# Mutational notes on a three-letter-coded surface: a minibinder against a CIA30-domain protein

## Target and site

The target was the NADH:ubiquinone oxidoreductase intermediate-associated protein 30 (CIA30) domain-containing protein from Serendipita, possibly a single domain of it. The family is named for a factor that helps assemble mitochondrial complex I.

Target sequence: MPSNLAHWSQVIGRTGEFVRKAVSQNRQILRPEMVPKALTLHKFRTQEDIDRWAHGSDASNGGLSTSNFELSVDGVGARFHGNMSLRVKPQFEGMYRGGFAGIKTRTKKSLFGQINENLSAYNYLVLRARVGPPPTIRDAWYMNLRTANMSPTHIWQHRLFFRSQTQDFEEMVLPLSDFGYTAAGSMIETTDEMLKESVEMMGISVLGGNAGLQGPYELVIDEIWATNDPFSPRTSR

The site was mostly strand surface, edged by loops. F100 and Y96 gave it aromatic patches, K104, R97 and R106 made part of it basic, and S60 and N61 offered polar groups on a short helix. A loop running from A148 to T153 formed another edge, with E200 as a nearby acidic residue.

The starting binder was a 76-residue helical minibinder.

Starting binder sequence: MDVLDELKEEIKALIKLAKGDKELQKKLKKLLALAEKKSDDDDWSIFYVINSVVDEKFYKKYGKEFEKYLKKKRKK

Structure prediction before any mutation:
């Protein structure tokens, strides 16, 4: 059983996390004043933080874009970067156009099931990040959420709007009610609301797609959190 | 069932819906072959290839039937 030891250690740890989250959630229902002003979801400060995320590009599907995700050399955040290409290998020409890359959270599982995030107490996500050159691709970044009860061909999506012209870190405020429901790259009308109680996956993507955007891309990500007061200074991080 | 297995099943359903469109079925079968090679956290990348095959034009023609399939699949 030595080959499974690390696996079972992770499963046991995730099972404890599942129980702690369930207890905390029940406590907050009974005593709403115990809901934190801000809920830290992800930090990007250590290799362990990075390892909780998967990254990739169209390269794994026959495209020519690249992706890299590592700690920033200056110690501030994690750097998601690469080269965006719309081209694909010859056997995929006519099937699809390249021009995408992204990161996403890995699925966490426990003995009692999948560990998801419960954002039902919050109306906003905040992303602290800075975007690199060139200016044209800076408009092609998206935050992505998947919840329980969703088809894997569907996603809740919100474009990222960067204001800084000097590539400074900025806090982007994303109202959860403003996420659009998309299927196969098309915004679709839905009467369903986002199931904030059970967020399974959070991702960030850069989509060169229909806009014809190619070349280097870079996003340095520091932190993602949920809050109801996104414009007031945080007191703990 | 993990997300990748569910995605493969949905691609198979799309192939069935597109039975009157040989070119679309060819693309969907190639997409299924790509998905069958995925075994890890690389499931997310296939979503964006789907965008090129199952686009707005597809949704105008088959979207109602596909959404009906998805609702039926999720009922208990």
């Amino acid at each position: 059983m030595p080959s499974n030891l690390a696996h079972w250690s992770q499963v046991i740890g995730r099972t404890g996390e599942f129980v702690r989250k369930a207890v905390s959630q029940n406590r907050q229902i009974l005593r709403p004043e115990m809901v934190p002003k801000a809920l830290t979801l992800h930090k990007f400060r250590t290799q362990e933080d990075i390892d909780r995320w998967a990254h990739g590009s169209d390269a794994s599907n026959g495209g020519l874009s690249t992706s890299n995700f590592e700690l920033s050399v200056d110690g501030v955040g994690a750097r998601f970067h690469g080269n965006m290409s719309l081209r694909v290998k010859p056997q995929f020409e006519g099937m699809y156009r390249g021009g995408f890359a992204g990161i996403k959270t890995r699925t966490k599982k426990s003995l009692f099931g999948q560990i998801n995030e419960n954002l039902s107490a919050y109306n906003y996500l905040v992303l602290r990040a800075r975007v690199g050159p060139p200016p044209t691709i800076r408009d092609a970044w998206y935050m992505n959420l998947r919840t329980a009860n969703m088809s894997p061909t569907h996603i809740w999506q919100h474009r990222l709007f960067f204001r800084s012209q000097t590539q400074d870190f900025e806090e982007m405020v994303l109202p959860l009610s403003d996420f659009g429901y998309t299927a196969a790259g098309s915004m679709i009308e839905t009467t369903d609301e986002m199931l904030k109680e059970s967020v399974e996956m959070m991702g960030i993507s850069v989509l060169g797609g229909n806009a014809g955007l190619q070349g280097p891309y870079e996003l340095v990500i520091d932190e993602i959190w949920a809050t109801n007061d996104p414009f007031s200074p945080r007191t703990s991080r | 069932m993990d997300v990748l297995d569910e995605l493969k099943e949905e691609i198979k359903a799309l192939i069935k819906l597109a039975k009157g469109d040989k070119e679309l079925q060819k693309k969907l079968k190639k997409l299924l072959a790509l998905a069958e090679k995925k075994s890890d956290d690389d499931d997310w990348s296939i979503f964006y290839v789907i965008n090129s095959v199952v686009d707005e034009k597809f949704y105008k023609k088959y979207g109602k039937e596909f959404e009906k399939y998805l609702k039926k699949k999720r009922k208990k």

In its modelled complex, binder helix 3 crossed the strands: W44 packed along G56, S57, F100 and G102, and Y48 packed on F100, S205 and L207. Helix 1 met the target's S151–T153 loop through E10, helix 2 lay near Q91–M95, and helix 4 reached H154 and M150.

All structures here are computed, and each reported effect comes from a prediction model's scoring of the interface, not from an experiment. Below, "the parent" is the best design so far.

## D43→E and V53→I

In the D43→E, V53→I variant, recognition of the target was predicted to be better than in the parent, and both mutations were carried forward. Both positions lie on binder helix 3. D43 formed a salt bridge with target K104, and E43 kept it. V53 had only grazed M95, whereas I53 packed against it. The larger aliphatic side chain plausibly helped, but the two changes were not separated.

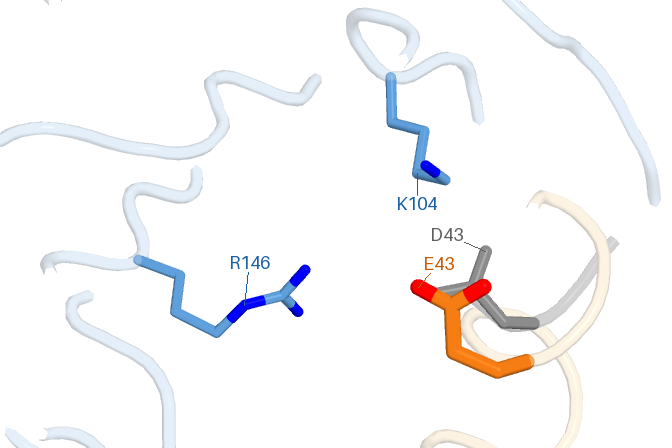
Close-up of D43→E near target K104 and R146, with the old side chain in gray, the new one in orange and target residues in blue. Each close-up shows one of several predicted models, with close polar atoms joined by dashes; a bond that most other predictions lack is treated as absent in the text.

## E10→F, K27→E and E56→S

Consider E10→F, K27→E and E56→S together. Relative to the parent, the predicted affinity of this binder for the target was much lower, and the parent was retained. E10, on helix 1, had hydrogen-bonded to target S151 and T153. The side chain of K27, on helix 2, had bonded to the backbone of G94, while E56 had made only slight contact with S186. The variant had no reliable modelled placement, so its new contacts cannot be read. Losing the polar E10 and reversing the charge of K27 may both have contributed.

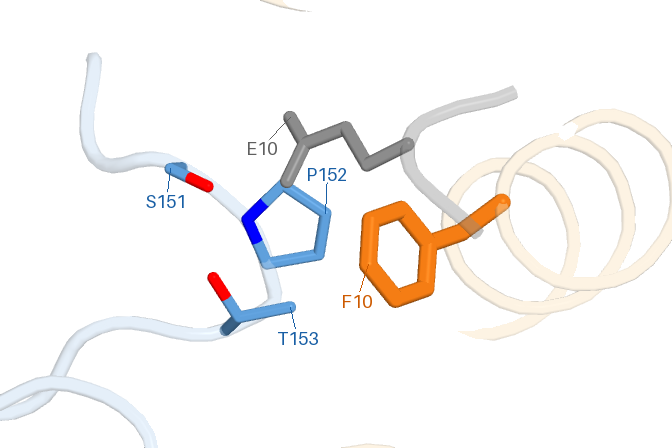
Close-up of E10→F near target S151, P152 and T153.

## F47→L, V49→T and K76→Q

In comparison to the parent, the binder carrying F47→L, V49→T and K76→Q showed a predicted gain in affinity for the target, and all three mutations were carried forward. On helix 3, L47 still packed on target T153 and I155 but gave up F47's contact with H154. V49 had packed on N61, Y96 and F100; T49 kept Y96 and hydrogen-bonded to N61. Residue 76 had no steady contact before or after. The hydroxyl of threonine plausibly suited polar N61, though the variant does not isolate it.

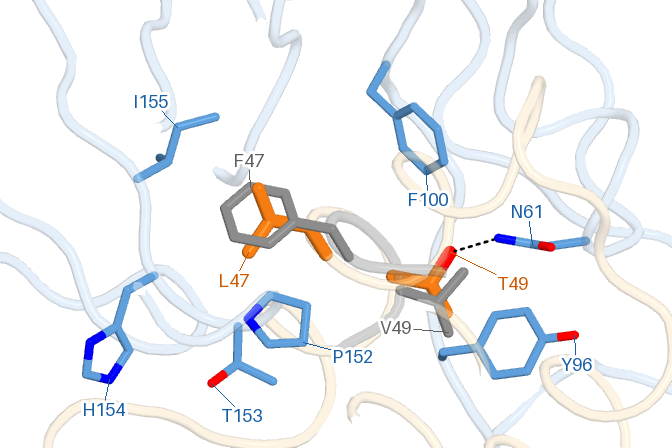
Close-up of F47→L and V49→T near target N61, Y96, F100, P152, T153, H154 and I155.

## L47→F, D55→E and E67→S

What happened to binding with L47→F, D55→E and E67→S was that it went down, according to the prediction, and the parent stayed in place. F47 regained packing on target H154 while keeping T153 and I155. D55, in the loop before helix 4, lost a slight contact with S186. On helix 4, E67 had hydrogen-bonded to H154, and S67 made no steady contact. The shorter serine probably could not replace that interaction, but the share of each mutation is unknown.

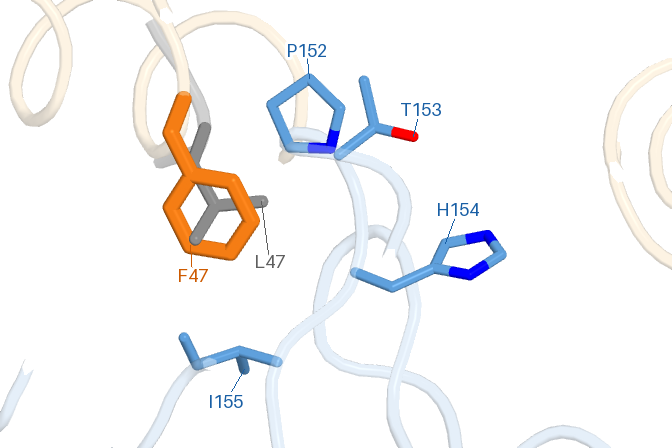
Close-up of L47→F near target P152, T153, H154 and I155.

## L7→Y and E56→S

The interface with the target after L7→Y and E56→S was predicted to be about as stable as before, and the parent was kept. L7, on helix 1, had packed on target P152. Y7 kept that packing, added T153, and formed a side-chain hydrogen bond to the backbone of P152. Residue 56 touched S186 only slightly in either form. The contacts do not explain why the additions at position 7 brought no predicted benefit.

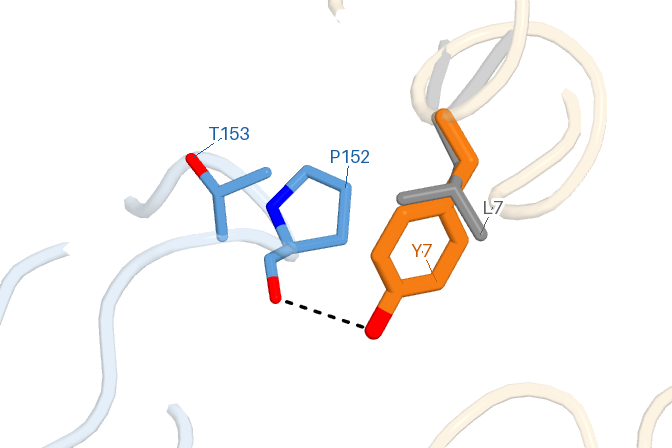
Close-up of L7→Y near target P152 and T153.

## L34→A and I53→K

In the L34→A, I53→K variant, recognition of the target was predicted to be far poorer than in the parent, which was retained. L34, on helix 2, had packed on target N61 and Y96; A34 made only slight contact with N61. I53 had packed on Y96, whereas K53 sat close to R97, another positive charge. Lost hydrophobic bulk and like-charge repulsion are both plausible causes, and the pair cannot be untangled.

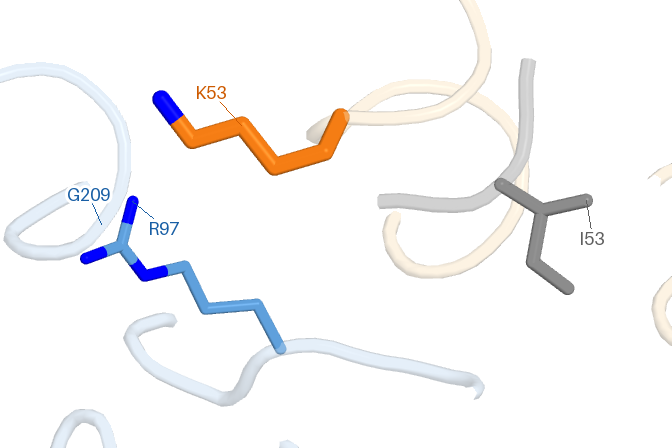
Close-up of I53→K near target R97 and G209, with the old binder laid onto the new pose.

## E10→W, E23→Q and I53→M

Consider E10→W, E23→Q and I53→M. Relative to the parent, the affinity of this binder for the target was predicted to be greatly lowered, and none of the mutations was kept. W10 still packed on target T153 but lost E10's hydrogen bonds to S151 and T153. On helix 2, E23 gave up a slight contact with G94. M53 only brushed M95 and Y96, where I53 had packed on Y96. Replacing an acid with a large aromatic at position 10 plausibly cost polar bonding, though M53 may also have contributed.

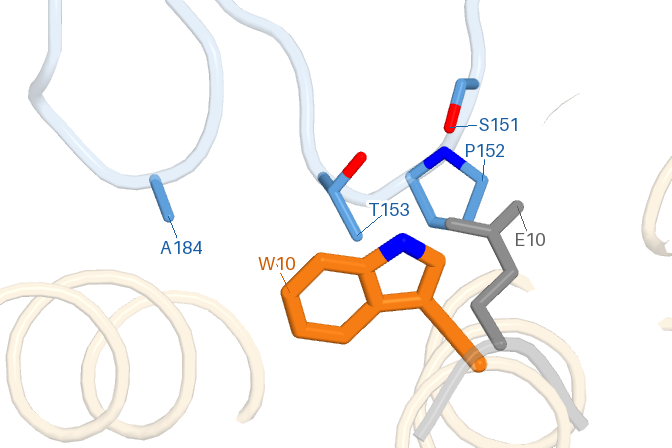
Close-up of E10→W near target S151, P152, T153 and A184.

## W44→H, Y48→H and T49→L

In comparison to the parent, the binder carrying W44→H, Y48→H and T49→L showed a large predicted loss of affinity for the target, and the parent was kept. All three residues lie on helix 3. W44 had packed on target G56, F100, G102 and K104. Y48 had packed on F100, S205 and L207 and hydrogen-bonded to N144 and S205, while T49 had bonded to N61. The model gave no trustworthy placement for the variant. Histidine is smaller and more polar than tryptophan, so the lost aromatic surface is a likely factor.

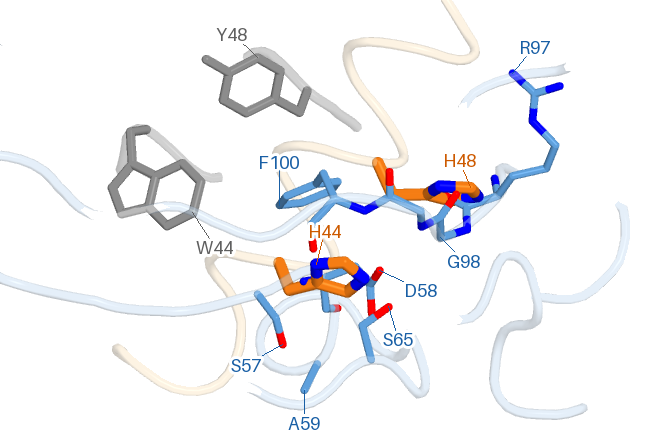
Close-up of W44→H and Y48→H near target S57, D58, A59, S65, R97, G98, G99 and F100, with the variant laid onto the earlier design's pose.

## E10→V and N51→Q

What happened to binding with E10→V and N51→Q was that it was predicted to go down, and the parent remained. V10 packed on target T153 but lost the hydrogen bonds to S151 and T153, as well as the packing on P152. On helix 3, Q51 kept N51's contact with G185 and added A184 and a hydrogen bond to N210. Since position 51 gained contacts, the loss more plausibly came from position 10, where valine cannot hydrogen-bond through its side chain.

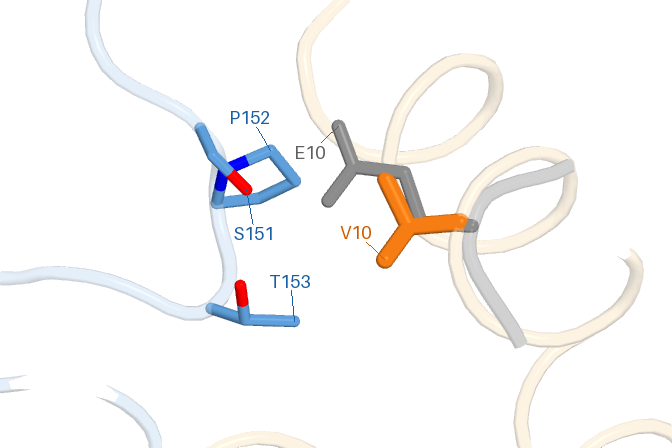
Close-up of E10→V near target S151, P152 and T153.

## F66→L and R74→K

The interface with the target after F66→L and R74→K was predicted to be less stable, and the parent was retained. Both residues are on helix 4. F66 had only grazed target T153 and H154, and L66 made no steady contact. R74 had touched N149 and S151 lightly; K74 touched only N149. These small changes do not clearly explain the result, although packing by E10 on P152 and by N51 on G185 also disappeared.

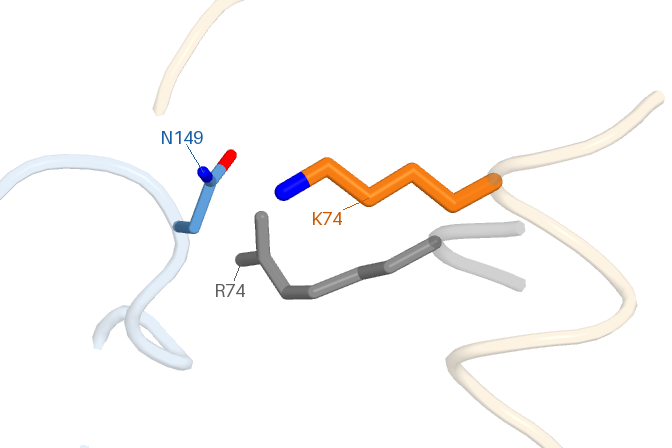
Close-up of R74→K near target N149, with the old binder laid onto the new pose.

## L7→I, L47→I and F66→M

In the L7→I, L47→I, F66→M variant, recognition of the target was predicted to be poorer than in the parent, which stayed unchanged. I7 still packed on target P152, and I47 kept T153 and I155 while adding A184. M66 lost F66's slight contacts with T153 and H154. Elsewhere, Y48 exchanged its hydrogen bonds to N144 and S205 for one to Q157. That shift may have mattered, but the direct contacts do not single out a cause.

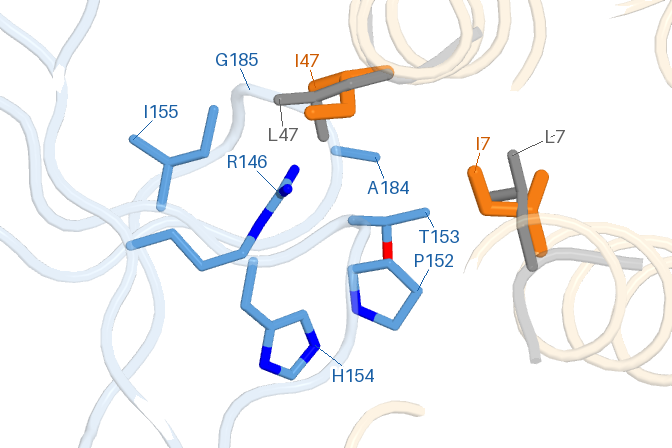
Close-up of L47→I and L7→I near target R146, P152, T153, H154, I155, A184 and G185.

## K38→P and L70→F

Consider K38→P and L70→F. Relative to the parent, the affinity of this binder for the target was predicted to be much lower, so neither mutation was adopted. K38, in the loop after helix 2, had used its side chain to hydrogen-bond to target S60 and N61, including the backbone of S60. P38 made no steady contact. On helix 4, F70 kept L70's packing on S151 and H154. The loss of lysine's polar, charged side chain is therefore the likelier cause, though it was not tested alone.

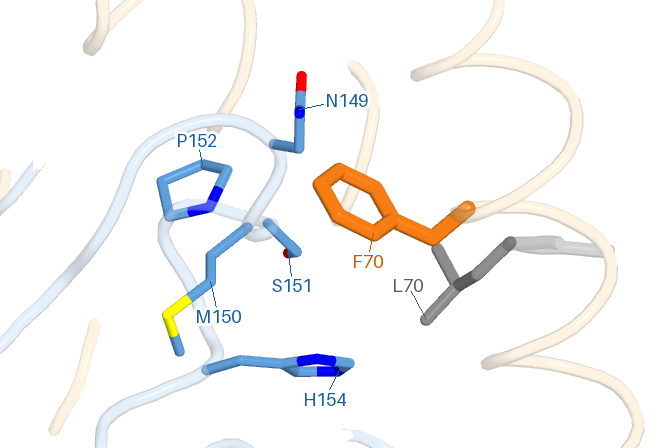
Close-up of L70→F near target N149, M150, S151, P152 and H154.

## D55→A and E56→L

In comparison to the parent, the binder carrying D55→A and E56→L showed a predicted loss of affinity for the target, and the parent was kept. Both residues had touched target S186 only slightly, and their replacements did the same. Elsewhere, the backbone hydrogen bond from D40 to K104 was lost, as was packing by S52 on R97. The local contacts do not explain the outcome.

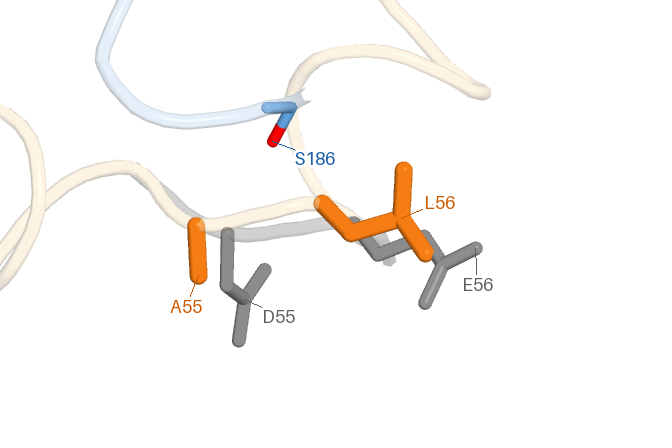
Close-up of D55→A and E56→L near target S186.

## E10→L, W44→E and Y48→V

What happened to binding with E10→L, W44→E and Y48→V was that it was predicted to fall sharply, and the parent stayed in place. The mutations removed E10's hydrogen bonds to target S151 and T153, W44's packing around F100 and G102, and Y48's contacts with F100, N144, S205 and L207. No dependable pose was modelled. The loss of two aromatic side chains from the center of helix 3 is a plausible reason, with E10→L a possible contributor.

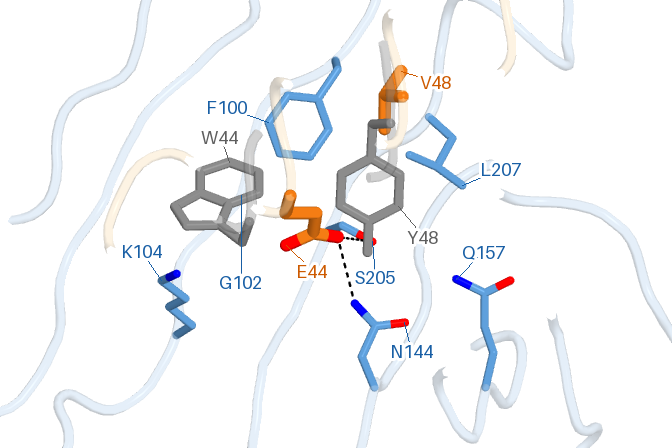
Close-up of W44→E and Y48→V near target F100, G102, K104, N144, Q157, S205 and L207.

## V3→A, L47→W and D55→G

The interface with the target after V3→A, L47→W and D55→G was predicted to be less stable, and the parent was retained. On helix 1, V3 had packed on target P152, which the smaller A3 only grazed. W47 kept I155 but lost T153, and G55 touched S186 as slightly as D55 had. Reduced packing at positions 3 and 47 may explain the result, but the variant does not divide the effect between them.

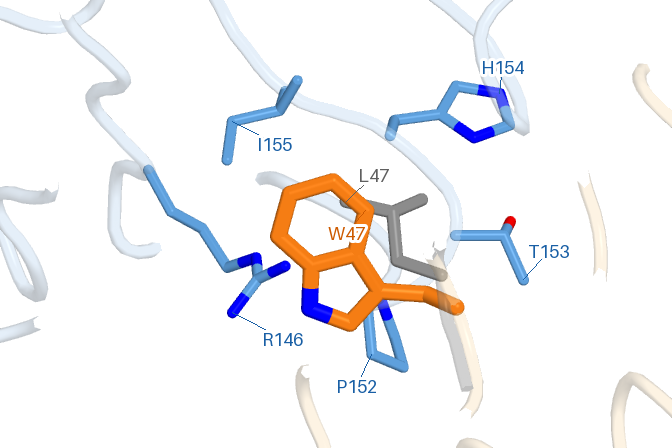
Close-up of L47→W near target R146, P152, T153, H154 and I155.

## V3→K, S45→L and L70→I

In the V3→K, S45→L, L70→I variant, recognition of the target was predicted to be better than in the parent, and all three mutations were carried forward. K3 replaced V3's packing on target P152 with a salt bridge to E200 and a side-chain hydrogen bond to the backbone of M150. On helix 3, L45 gave up S45's side-chain bond to N61 but kept the backbone one, and packed on G56, S57 and F100. I70 kept L70's contacts with S151 and H154. Opposite charge at position 3 and added hydrophobic surface at position 45 are plausible reasons, not separated here.

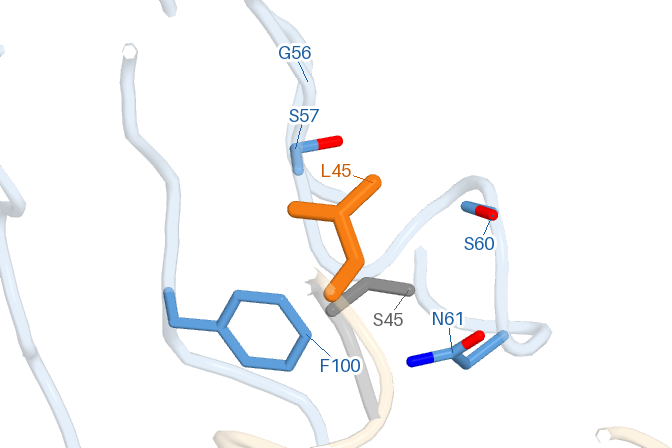
Close-up of S45→L near target G56, S57, S60, N61 and F100.

## D42→A and E67→R

Consider D42→A and E67→R. Relative to the parent, the affinity of this binder for the target was predicted to be lower, and neither mutation was kept. D42, in the loop before helix 3, had only grazed target S60, and A42 made no steady contact. E67 had hydrogen-bonded to H154 and packed on H154 and I188; R67 kept only I188. Losing the acid's interaction with H154 is the more plausible cause, though K3 also lost its bond to M150.

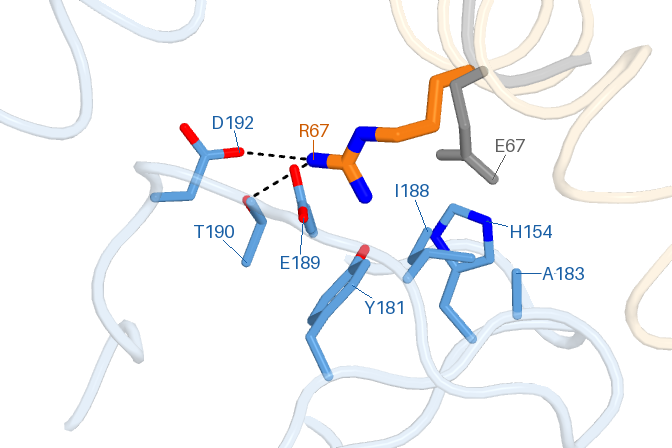
Close-up of E67→R near target H154, Y181, A183, I188, E189, T190 and D192.

## Final design

The best design was the V3→K, S45→L, L70→I variant, which also carried D43→E, V53→I, F47→L, V49→T and K76→Q. It was predicted to bind far better than the starting binder.

Final binder sequence: MDKLDELKEEIKALIKLAKGDKELQKKLKKLLALAEKKSDDDEWLILYTINSIVDEKFYKKYGKEFEKYIKKKRKQ

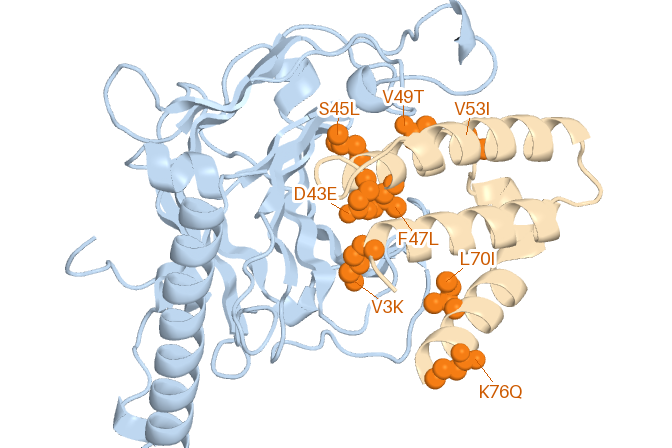
The whole final complex, with the target in pale blue, the binder in pale orange and the side chains that differ from the start as orange spheres.

## What this target wants from a binder

The predictions favor a helix 3 that lays aromatic and aliphatic side chains across the target's strands. W44 and Y48 appear central: both variants that replaced them lost the modelled pose, although the two were always changed together and with a third residue. L45 adds hydrophobic contact near F100, T49 pairs with N61, and I53 packs on Y96. At position 53, lysine beside R97 and the weakly packed methionine both appeared in much poorer variants.

Around this core, the predictions favor polar and charged side chains matched to their neighbors: K3 for E200, E10 for S151 and T153, K38 for S60 and N61, and E67 for H154. Phenylalanine, tryptophan, valine and leucine at position 10 all came with predicted losses, as did serine and arginine at position 67, but always alongside other mutations. Leucine is favored at position 47 over phenylalanine, isoleucine or tryptophan, with the same reservation.

The main things to avoid are hydrophobic replacements for E10, loss of the aromatics at 44 and 48, positive charge near R97, and proline at 38. Extra contacts alone were no guide: Y7 gained some without any predicted benefit.